# Reading the interface between a minibinder and a sterol-binding protein

The starting design is a 73-residue minibinder with three helices, set against a sterol-binding protein from Actinomycetes. All structures and effects on binding described here come from computation, not experiment.

Target sequence: MADVEDVRAALDQVVATLDDVDDATRARIPDIAVAALVRDHSLAVAADLRGGRLTDVRDVDLVAFRAARLRLTMDSDVLLDLVEGRLSFGRAWARGRVKVDAHLRDLFLLRSFL

Starting design: ESIKEEIIELMEEMIEKLEKEGGEGLSKEDIEILKENLEKLKSYDEDDDDIYVGESDPFQFFIRIFFSILENQ

Predicted complex (target, then binder):
């Protein structure tokens, strides 16, 4: 179980990674509400994926988490492994380490970032 | 060209490659399951925007494996 400081740093890194993508890549990213639940910390964070950037990043309750169009649920160690490149998203998802609630189109368009 | 059509083309290419070369630790039975689920995807009447991927549906298992393989290419 990673501590909260490391979880917050990992989430900040996800935001920063999207800020660095090129214009062609950015144009393919859908405009959708997204959220993550870090289950072992009971920490839900929501954002708007807009113009290929994560905006309005904020802590939310479970009602707001469930309202997001794309929702990811994982424990803190999984989040860190994903962000640090030790674990691929597809493999984590297949093994049940990440729970995904999404629409197929959005996942396909986001596949190179997940 | 719809996103659904693009996904189908990629899945067909992936399955052909797996049948010819093997890989990803998949058995012949697993490949047949992938082919069966590809046919299910083709049978949806609606745009892929309406296809929800979540919770314990056998179709979701297929999608999980498909995305796992795409990331390794």
């Amino acid at each position: 179980m990673a501590d909260v400081e490391d979880v917050r740093a990992a989430l900040d890194q996800v935001v920063a990674t999207l800020d660095d993508v090129d214009d062609a890549t950015r144009a393919r990213i859908p405009d959708i509400a997204v959220a993550a639940l870090v289950r072992d910390h009971s920490l839900a964070v929501a954002a708007d994926l807009r113009g290929g950037r994560l905006t309005d990043v904020r802590d939310v309750d479970l009602v707001a988490f469930r309202a997001a169009r794309l929702r990811l649920t994982m424990d803190s160690d999984v989040l860190l492994d994903l962000v640090e490149g030790r674990l691929s998203f597809g493999r984590a998802w297949a093994r049940g380490r990440v729970k995904v609630d999404a629409h197929l189109r959005d996942l396909f368009l986001l596949r190179s970032f997940l | 060209e719809s996103i659904k059509e693009e996904i189908i083309e990629l899945m067909e290419e992936m399955i052909e490659k797996l049948e010819k070369e093997g890989g990803e630790g998949l058995s012949k039975e697993d490949i047949e399951i992938l082919k069966e689920n590809l046919e299910k995807l083709k049978s949806y009447d609606e745009d892929d925007d309406d296809i929800y991927v979540g919770e314990s549906d056998p179709f979701q298992f297929f999608i999980r494996i498909f995305f796992s393989i795409l990331e390794n290419q």

The binder's first helix lays I3, I7 and L10 against the target's F108, while its third helix gathers I63, R64 and F67 around the target's W93. Further along that helix, E71 hydrogen bonds to the target's S88 and G90 backbone. A binder loop follows the target strand from K99 to H103, with I51 and V53 pairing backbone to backbone with the target's L104 and A102.

## Trial 1: Y52T/R64K

With Y52T/R64K, predicted affinity decreases relative to the starting design. The binder's Y52 lies along the target's D101, A102 and H103, hydrogen bonding to D101, and R64 rests on the target's W93 and A94. Threonine is much shorter than tyrosine, and lysine lacks arginine's flat guanidinium group. The variant cannot be placed reliably, and neither substitution can be singled out.

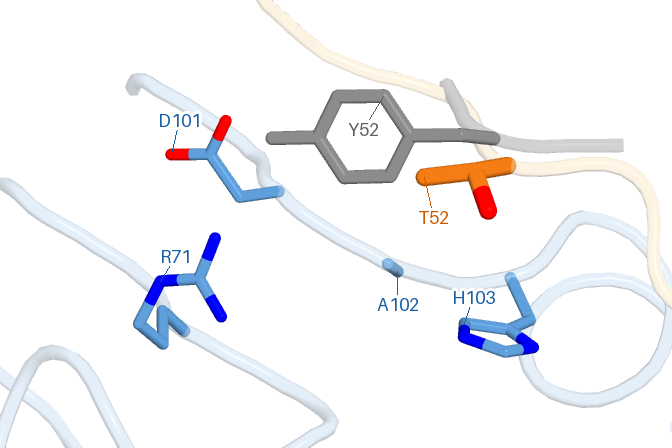
Y52T near the target's D101, A102 and H103, with the old side chain gray, the new one orange and target residues blue. The close-ups each come from a single predicted structure, whose polar contacts are dashed; only those that persist from model to model count as bonds in the text.

## Trial 2: E6N/I7V/F67I/L70F

E6N/I7V/F67I/L70F is expected to be a weaker binder. In the starting design, E6, I7 and F67 all touch the target's F108, with F67 also reaching W93, L107 and R111, whereas L70 only grazes R111. Shrinking the side chains around F108 could loosen this hydrophobic cluster, though no dependable pose is available to show it.

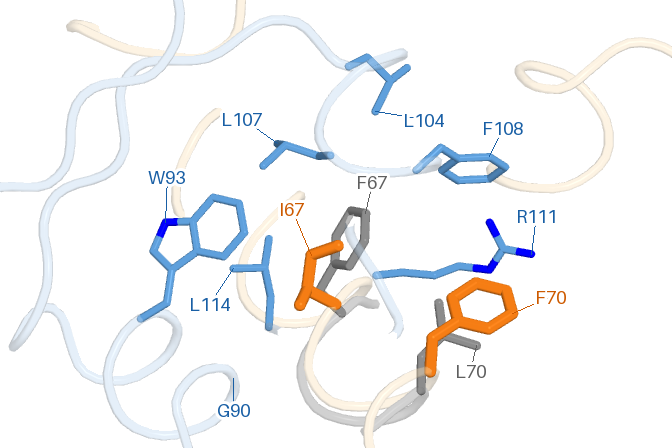
F67I and L70F with the target's W93, L107, F108 and R111.

## Trial 3: L26V/E71D

Predicted affinity increases with L26V/E71D, which becomes the running best. Binder position 26 stays off the interface. D71 keeps the glutamate's hydrogen bonds to the target's S88 and G90 backbone, adds one to the R91 backbone, and nestles against S88 and G90, although the binder's L10 slips from F108. The shorter carboxylate probably suits the start of this target helix, where backbone NH groups are exposed, but an indirect contribution from V26 remains possible.

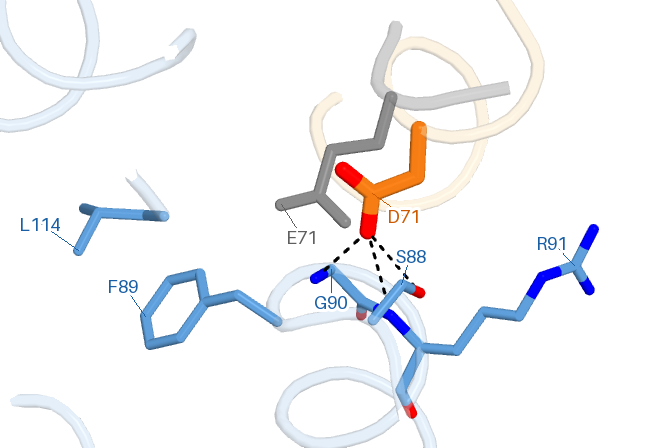
E71D beside the target's S88, F89, G90 and R91.

## Trial 4: Y52I

Y52I alone causes a large decrease in predicted affinity. Isoleucine has neither the ring that lies along the target's D101 to H103 nor a group that can hydrogen bond to D101, and the binder's position becomes uncertain. I infer that this version of the interface leans on the tyrosine, or tolerates a purely nonpolar replacement poorly.

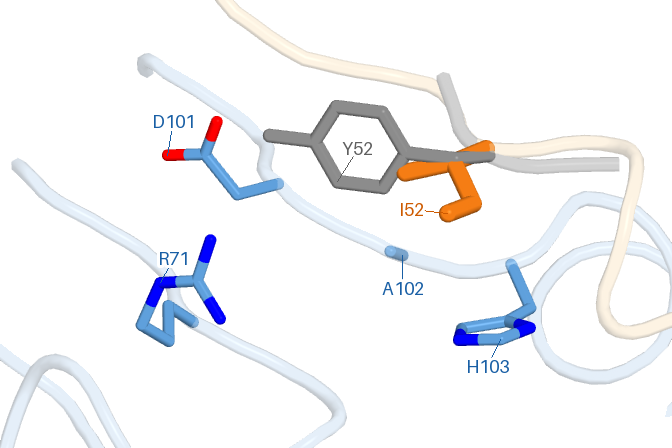
Y52I next to the target's D101, A102 and H103.

## Trial 5: L41F/D49E/E55D/L70S

L41F/D49E/E55D/L70S is expected to bind more weakly than the running best. There, the binder's D49 touches the target's R105 and E55 forms a salt bridge with K99, while L41 and L70 merely brush L104 and R111. Both acidic substitutions keep the charge but alter its reach, and F41 adds bulk. With no trustworthy pose, the cause stays open.

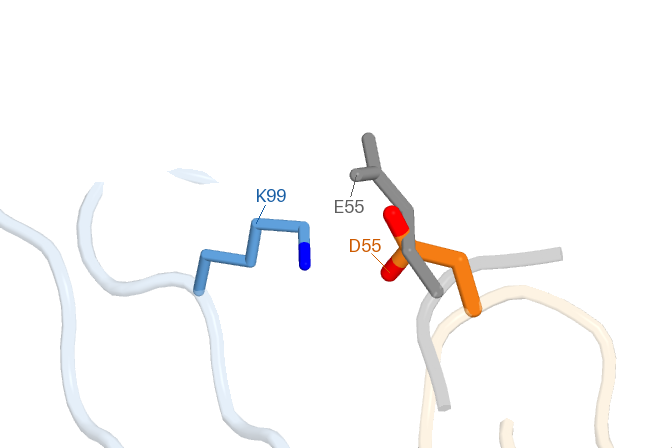
E55D and the target's K99.

## Trial 6: L10P/E55Q

For L10P/E55Q, predicted affinity decreases. The binder's L10 has only a marginal contact with the target's F108, but it sits within the first helix, where proline would interrupt backbone hydrogen bonding. Q55 gives up the charge that pairs with the target's K99. Either could matter, and the complex is too uncertain to tell.

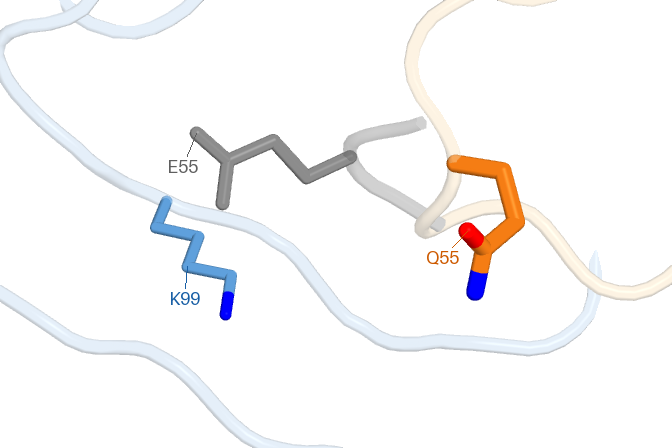
E55Q with the target's K99.

## Trial 7: R64Q

R64Q leaves predicted affinity essentially unchanged and is not kept. The binder's arginine hydrogen bonds to the target's W93 backbone and leans on W93 and A94. Glutamine loses the bond but still touches both residues, suggesting that the positive charge is dispensable here.

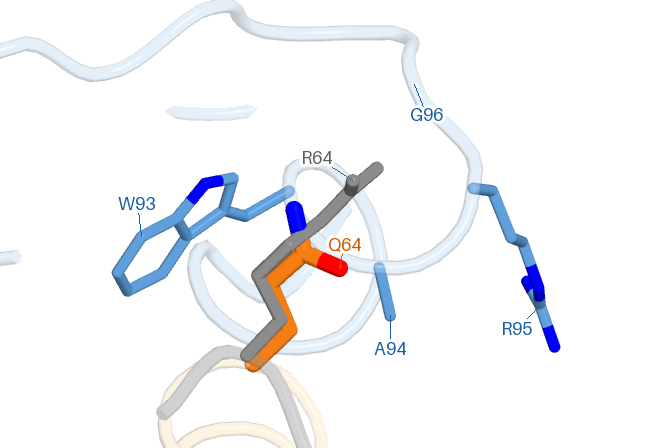
R64Q by the target's W93, A94, R95 and G96.

## Trial 8: Q60A/F67T

The Q60A/F67T variant is expected to be a weaker binder. Alanine cannot reproduce the hydrogen bond from the binder's Q60 to the target's V100 backbone. A small, polar threonine is also an unlikely match for the greasy surface of W93, L107 and F108 that F67 covers. Both explanations are tentative, since no clear binding mode emerges.

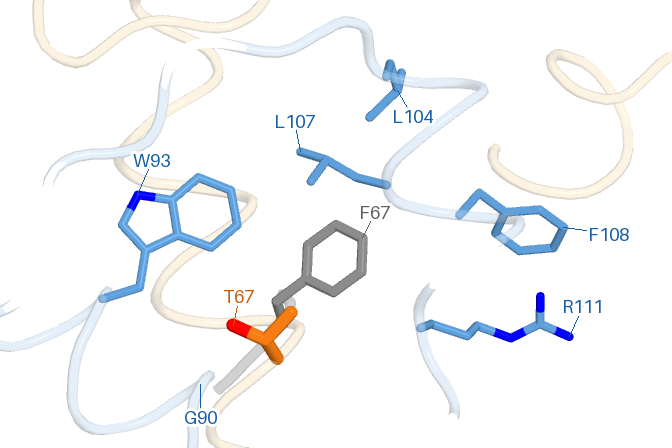
F67T among the target's W93, L104, L107 and F108.

## Trial 9: I63M

I63M is expected to bind about as well as the running best, which stays in place. Methionine meets the target's W93 and L104 just as isoleucine does, and the binder's L10 returns to F108. The site seems to accept either a branched or a flexible hydrophobic side chain.

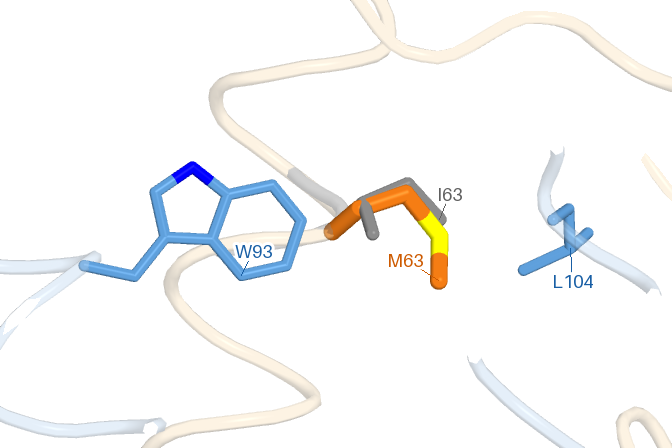
I63M with the target's W93 and L104.

## Trial 10: M14T/Y52T/I63M/N72L

Combining M14T/Y52T/I63M/N72L decreases predicted affinity. T52 removes the ring lying along the target strand, and L72 cannot make the hydrogen bond that N72 forms with the target's R91. M14 has no lasting contact with the target, so any effect there would probably act through the binder's fold. I63M is neutral alone, which points toward the other substitutions, but the pose is unresolved.

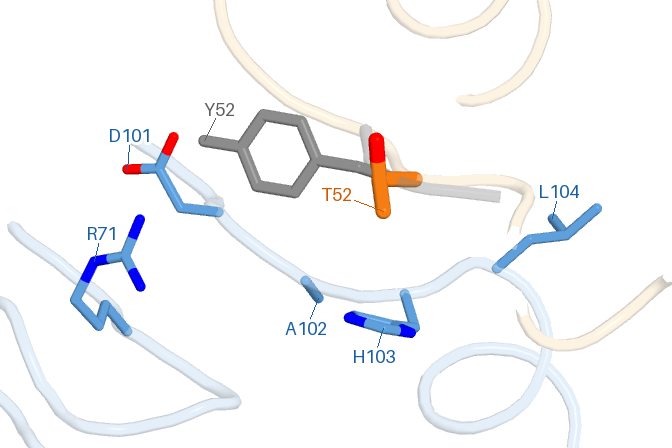
Y52T alongside the target's D101, A102, H103 and L104.

## Trial 11: I63M/R64Q/S68L/L70R

I63M/R64Q/S68L/L70R is expected to be a stronger binder and takes over as the running best. Where S68 only skims the target's G90, R91 and A94, leucine settles against them. L70 hardly reaches the target's R111, but arginine hydrogen bonds to the backbone of R111 and the terminal L114. M63 now extends to L107, and Q64 keeps W93 while leaving A94. Elsewhere, the binder's L10, V53 and F59 pick up F108, L107 and L104 respectively, while Y52 releases A102 and F67 releases L107.

Since I63M and R64Q are each neutral alone, the gain plausibly comes from L68 covering nonpolar surface and R70 reaching exposed carbonyls, though the substitutions may also cooperate.

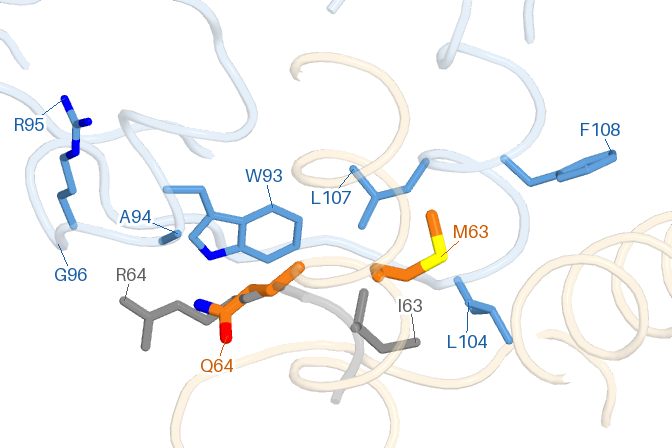
I63M and R64Q around the target's W93, A94, L104 and L107.

## Trial 12: D50Q

Predicted affinity decreases with D50Q. The binder's D50 makes a salt bridge with the target's R69 and both touches and hydrogen bonds to H103. Neutral glutamine retains only a glancing contact with H103, and Y52 also loses that histidine. The neighboring D49 gains backbone hydrogen bonds with R69 and H103 and a contact with R105, apparently without compensating. This basic patch seems to favor negative charge in the loop.

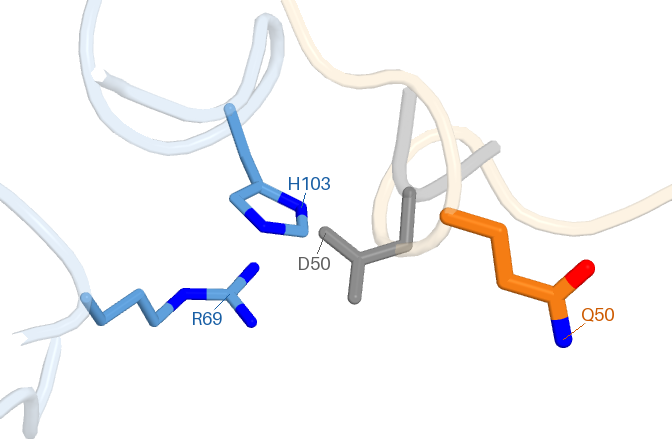
D50Q near the target's R69 and H103.

## Trial 13: L10N/F67L

L10N/F67L is expected to be a weaker binder. N10 still touches the target's F108, but offers a polar amide to an aromatic ring. F67 by now spans the target's F89, W93, R111 and L114, and leucine keeps W93 and L114, trading the others for G90. The binder's I3 also leaves F108, L68 leaves A94, and D71 loses its bond to G90. Thinner hydrophobic packing on both helices is a reasonable reading, with the shares unknown.

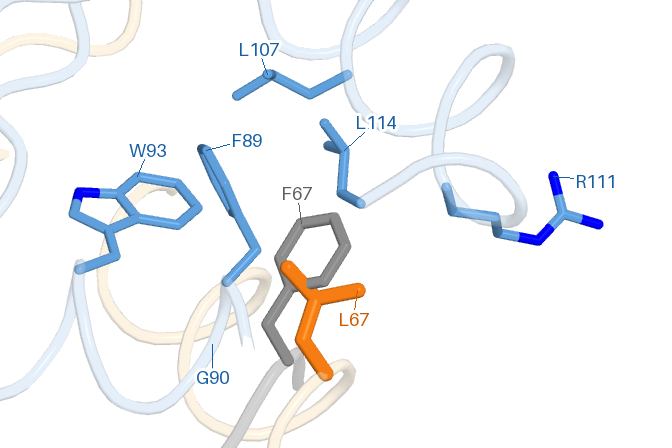
F67L with the target's F89, G90, W93, R111 and L114.

## Trial 14: I3Y/E6N/E55R/F66Y

With I3Y/E6N/E55R/F66Y, predicted affinity decreases. Y3 stays on the target's R105 but shifts from F108 to L109, and N6 forfeits the salt bridge between E6 and the target's R28. R55 loses the glutamate's contact with the target's K99, as like charges might. Y66 meets R111 much as F66 does, while the binder's L68 lifts away from R91 and A94. Poorer charge matching may contribute, but nothing isolates it.

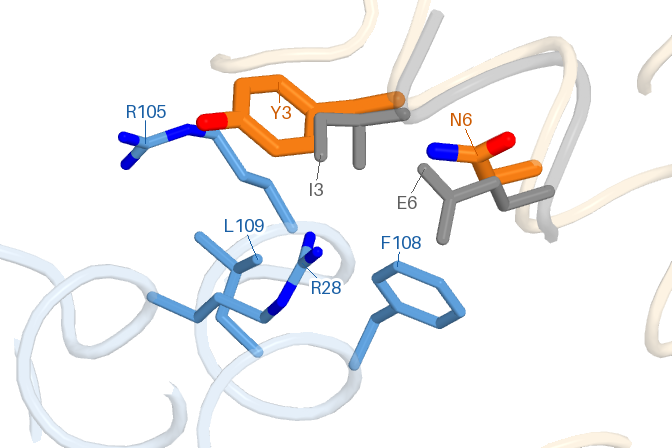
I3Y and E6N facing the target's R28, R105, F108 and L109.

## Trial 15: L41I

L41I is expected to be a weaker binder. This leucine in the binder's second helix has only a faint contact with the target's L104, which isoleucine loses. So small a change hardly explains the result. The β-branched side chain may instead fit the helix or the binder's core less well.

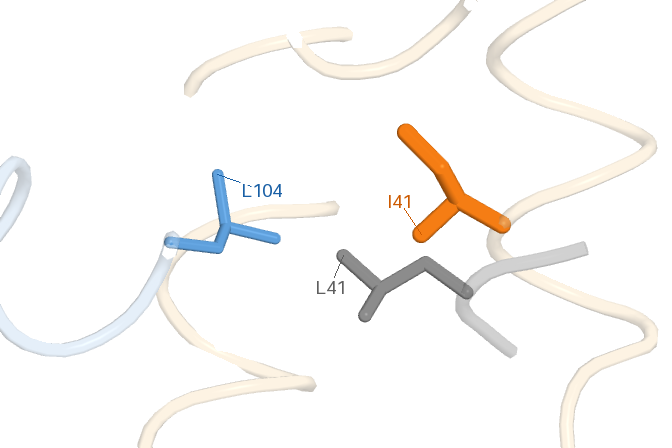
L41I and the target's L104.

## Trial 16: I51Q/Q64F

Predicted affinity decreases for I51Q/Q64F. I51 both rests against the target's L104 and pairs with its backbone, whereas Q51 makes no persistent contact, and the adjacent D50 lets go of H103. F64 keeps the target's W93 and adds A94. I suspect that the loosened loop outweighs any benefit from the new ring, although neither substitution is tested alone.

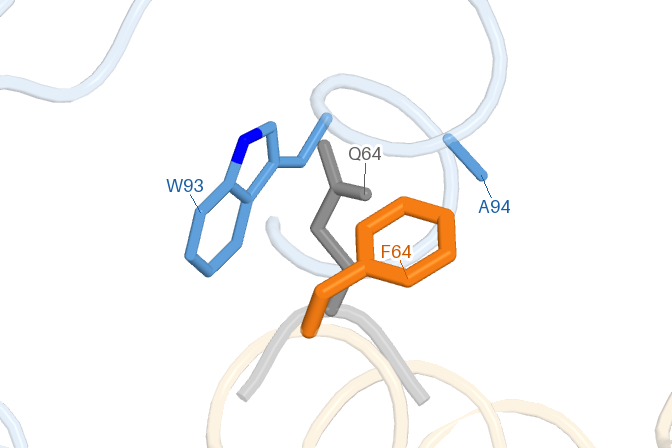
Q64F beside the target's W93 and A94.

## Trial 17: Y52T

Y52T on its own increases predicted affinity and becomes the running best. Threonine gives up the tyrosine's hydrogen bond and contact with the target's D101, keeping H103. The binder's D50 loses R69 and H103, while D49 gains a backbone hydrogen bond with H103 and D71 gains one with R91.

These exchanges do not clearly explain the gain. Y52T is part of the weaker variants in trials 1 and 10, but with other partners and before the third helix is remodelled. Perhaps a better-anchored helix frees the loop to settle differently, with a small polar residue suiting the strand edge.

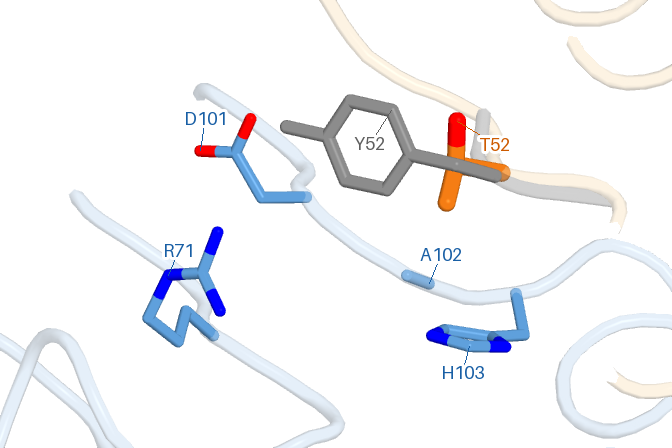
Y52T against the target's D101, A102 and H103.

## Trial 18: D48I

D48I is expected to be a stronger binder and is kept. The binder's D48 only grazes the target's R105, isoleucine makes no consistent contact, and I3 loses R105 as well. Direct contacts therefore do not account for the improvement. Removing a charge from a run of acidic residues might ease repulsion within the loop.

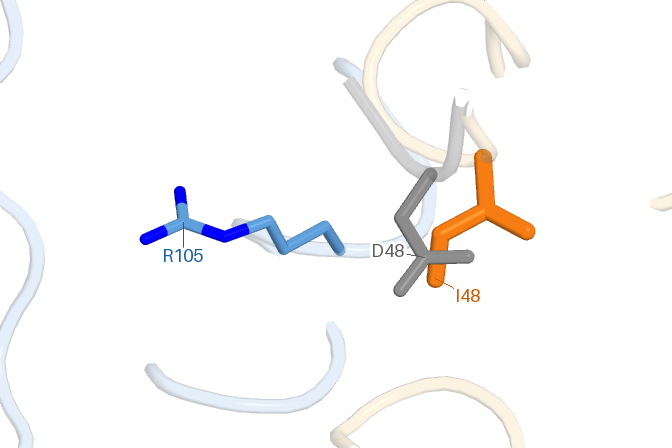
D48I near the target's R105.

## The final design

Final sequence: ESIKEEIIELMEEMIEKLEKEGGEGVSKEDIEILKENLEKLKSYDEDIDDITVGESDPFQFFMQIFFLIRDNQ

The best design overall carries L26V/D48I/Y52T/I63M/R64Q/S68L/L70R/E71D. It is expected to be a much stronger binder than the starting design, and its interface is modelled with confidence.

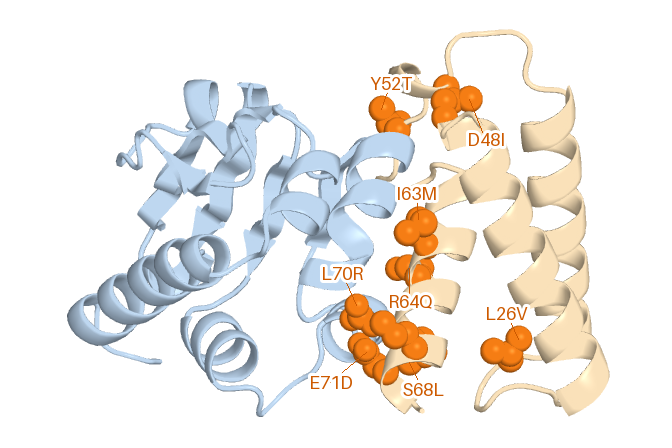
The final complex, with the target pale blue, the binder pale orange and side chains that differ from the start shown as orange spheres.

## What this target wants

The predictions favor hydrophobic coverage of the target's W93, L104, L107 and F108. The binder's I3, I7 and L10 cover F108, while I51, V53, F59, F62 and M63 surround L104. Phenylalanine is favored at binder position 67, beside W93, since every variant with a smaller residue there is predicted to be weaker, though always alongside other substitutions. Position 63 accepts isoleucine or methionine, and position 64 arginine or glutamine.

Around this core, the favored binder has leucine at 68 against the target's R91 and A94, arginine at 70 reaching the R111 and L114 backbone, and aspartate at 71 by S88 and G90. Its I51 and V53 pair with the target backbone, E6 meets R28, and D49 ends up forming salt bridges with R69 and R105, despite the nearby like charge of the target's D106. Position 52 depends on context, with threonine favored only in the later design, and position 48 does better with isoleucine than with aspartate.

The predictions argue against neutralizing the binder's D50 while it engages R69 and against isoleucine at 41 or, in the earlier design, at 52. Less directly, they discourage polar residues at 10 and 51 and proline within the first helix.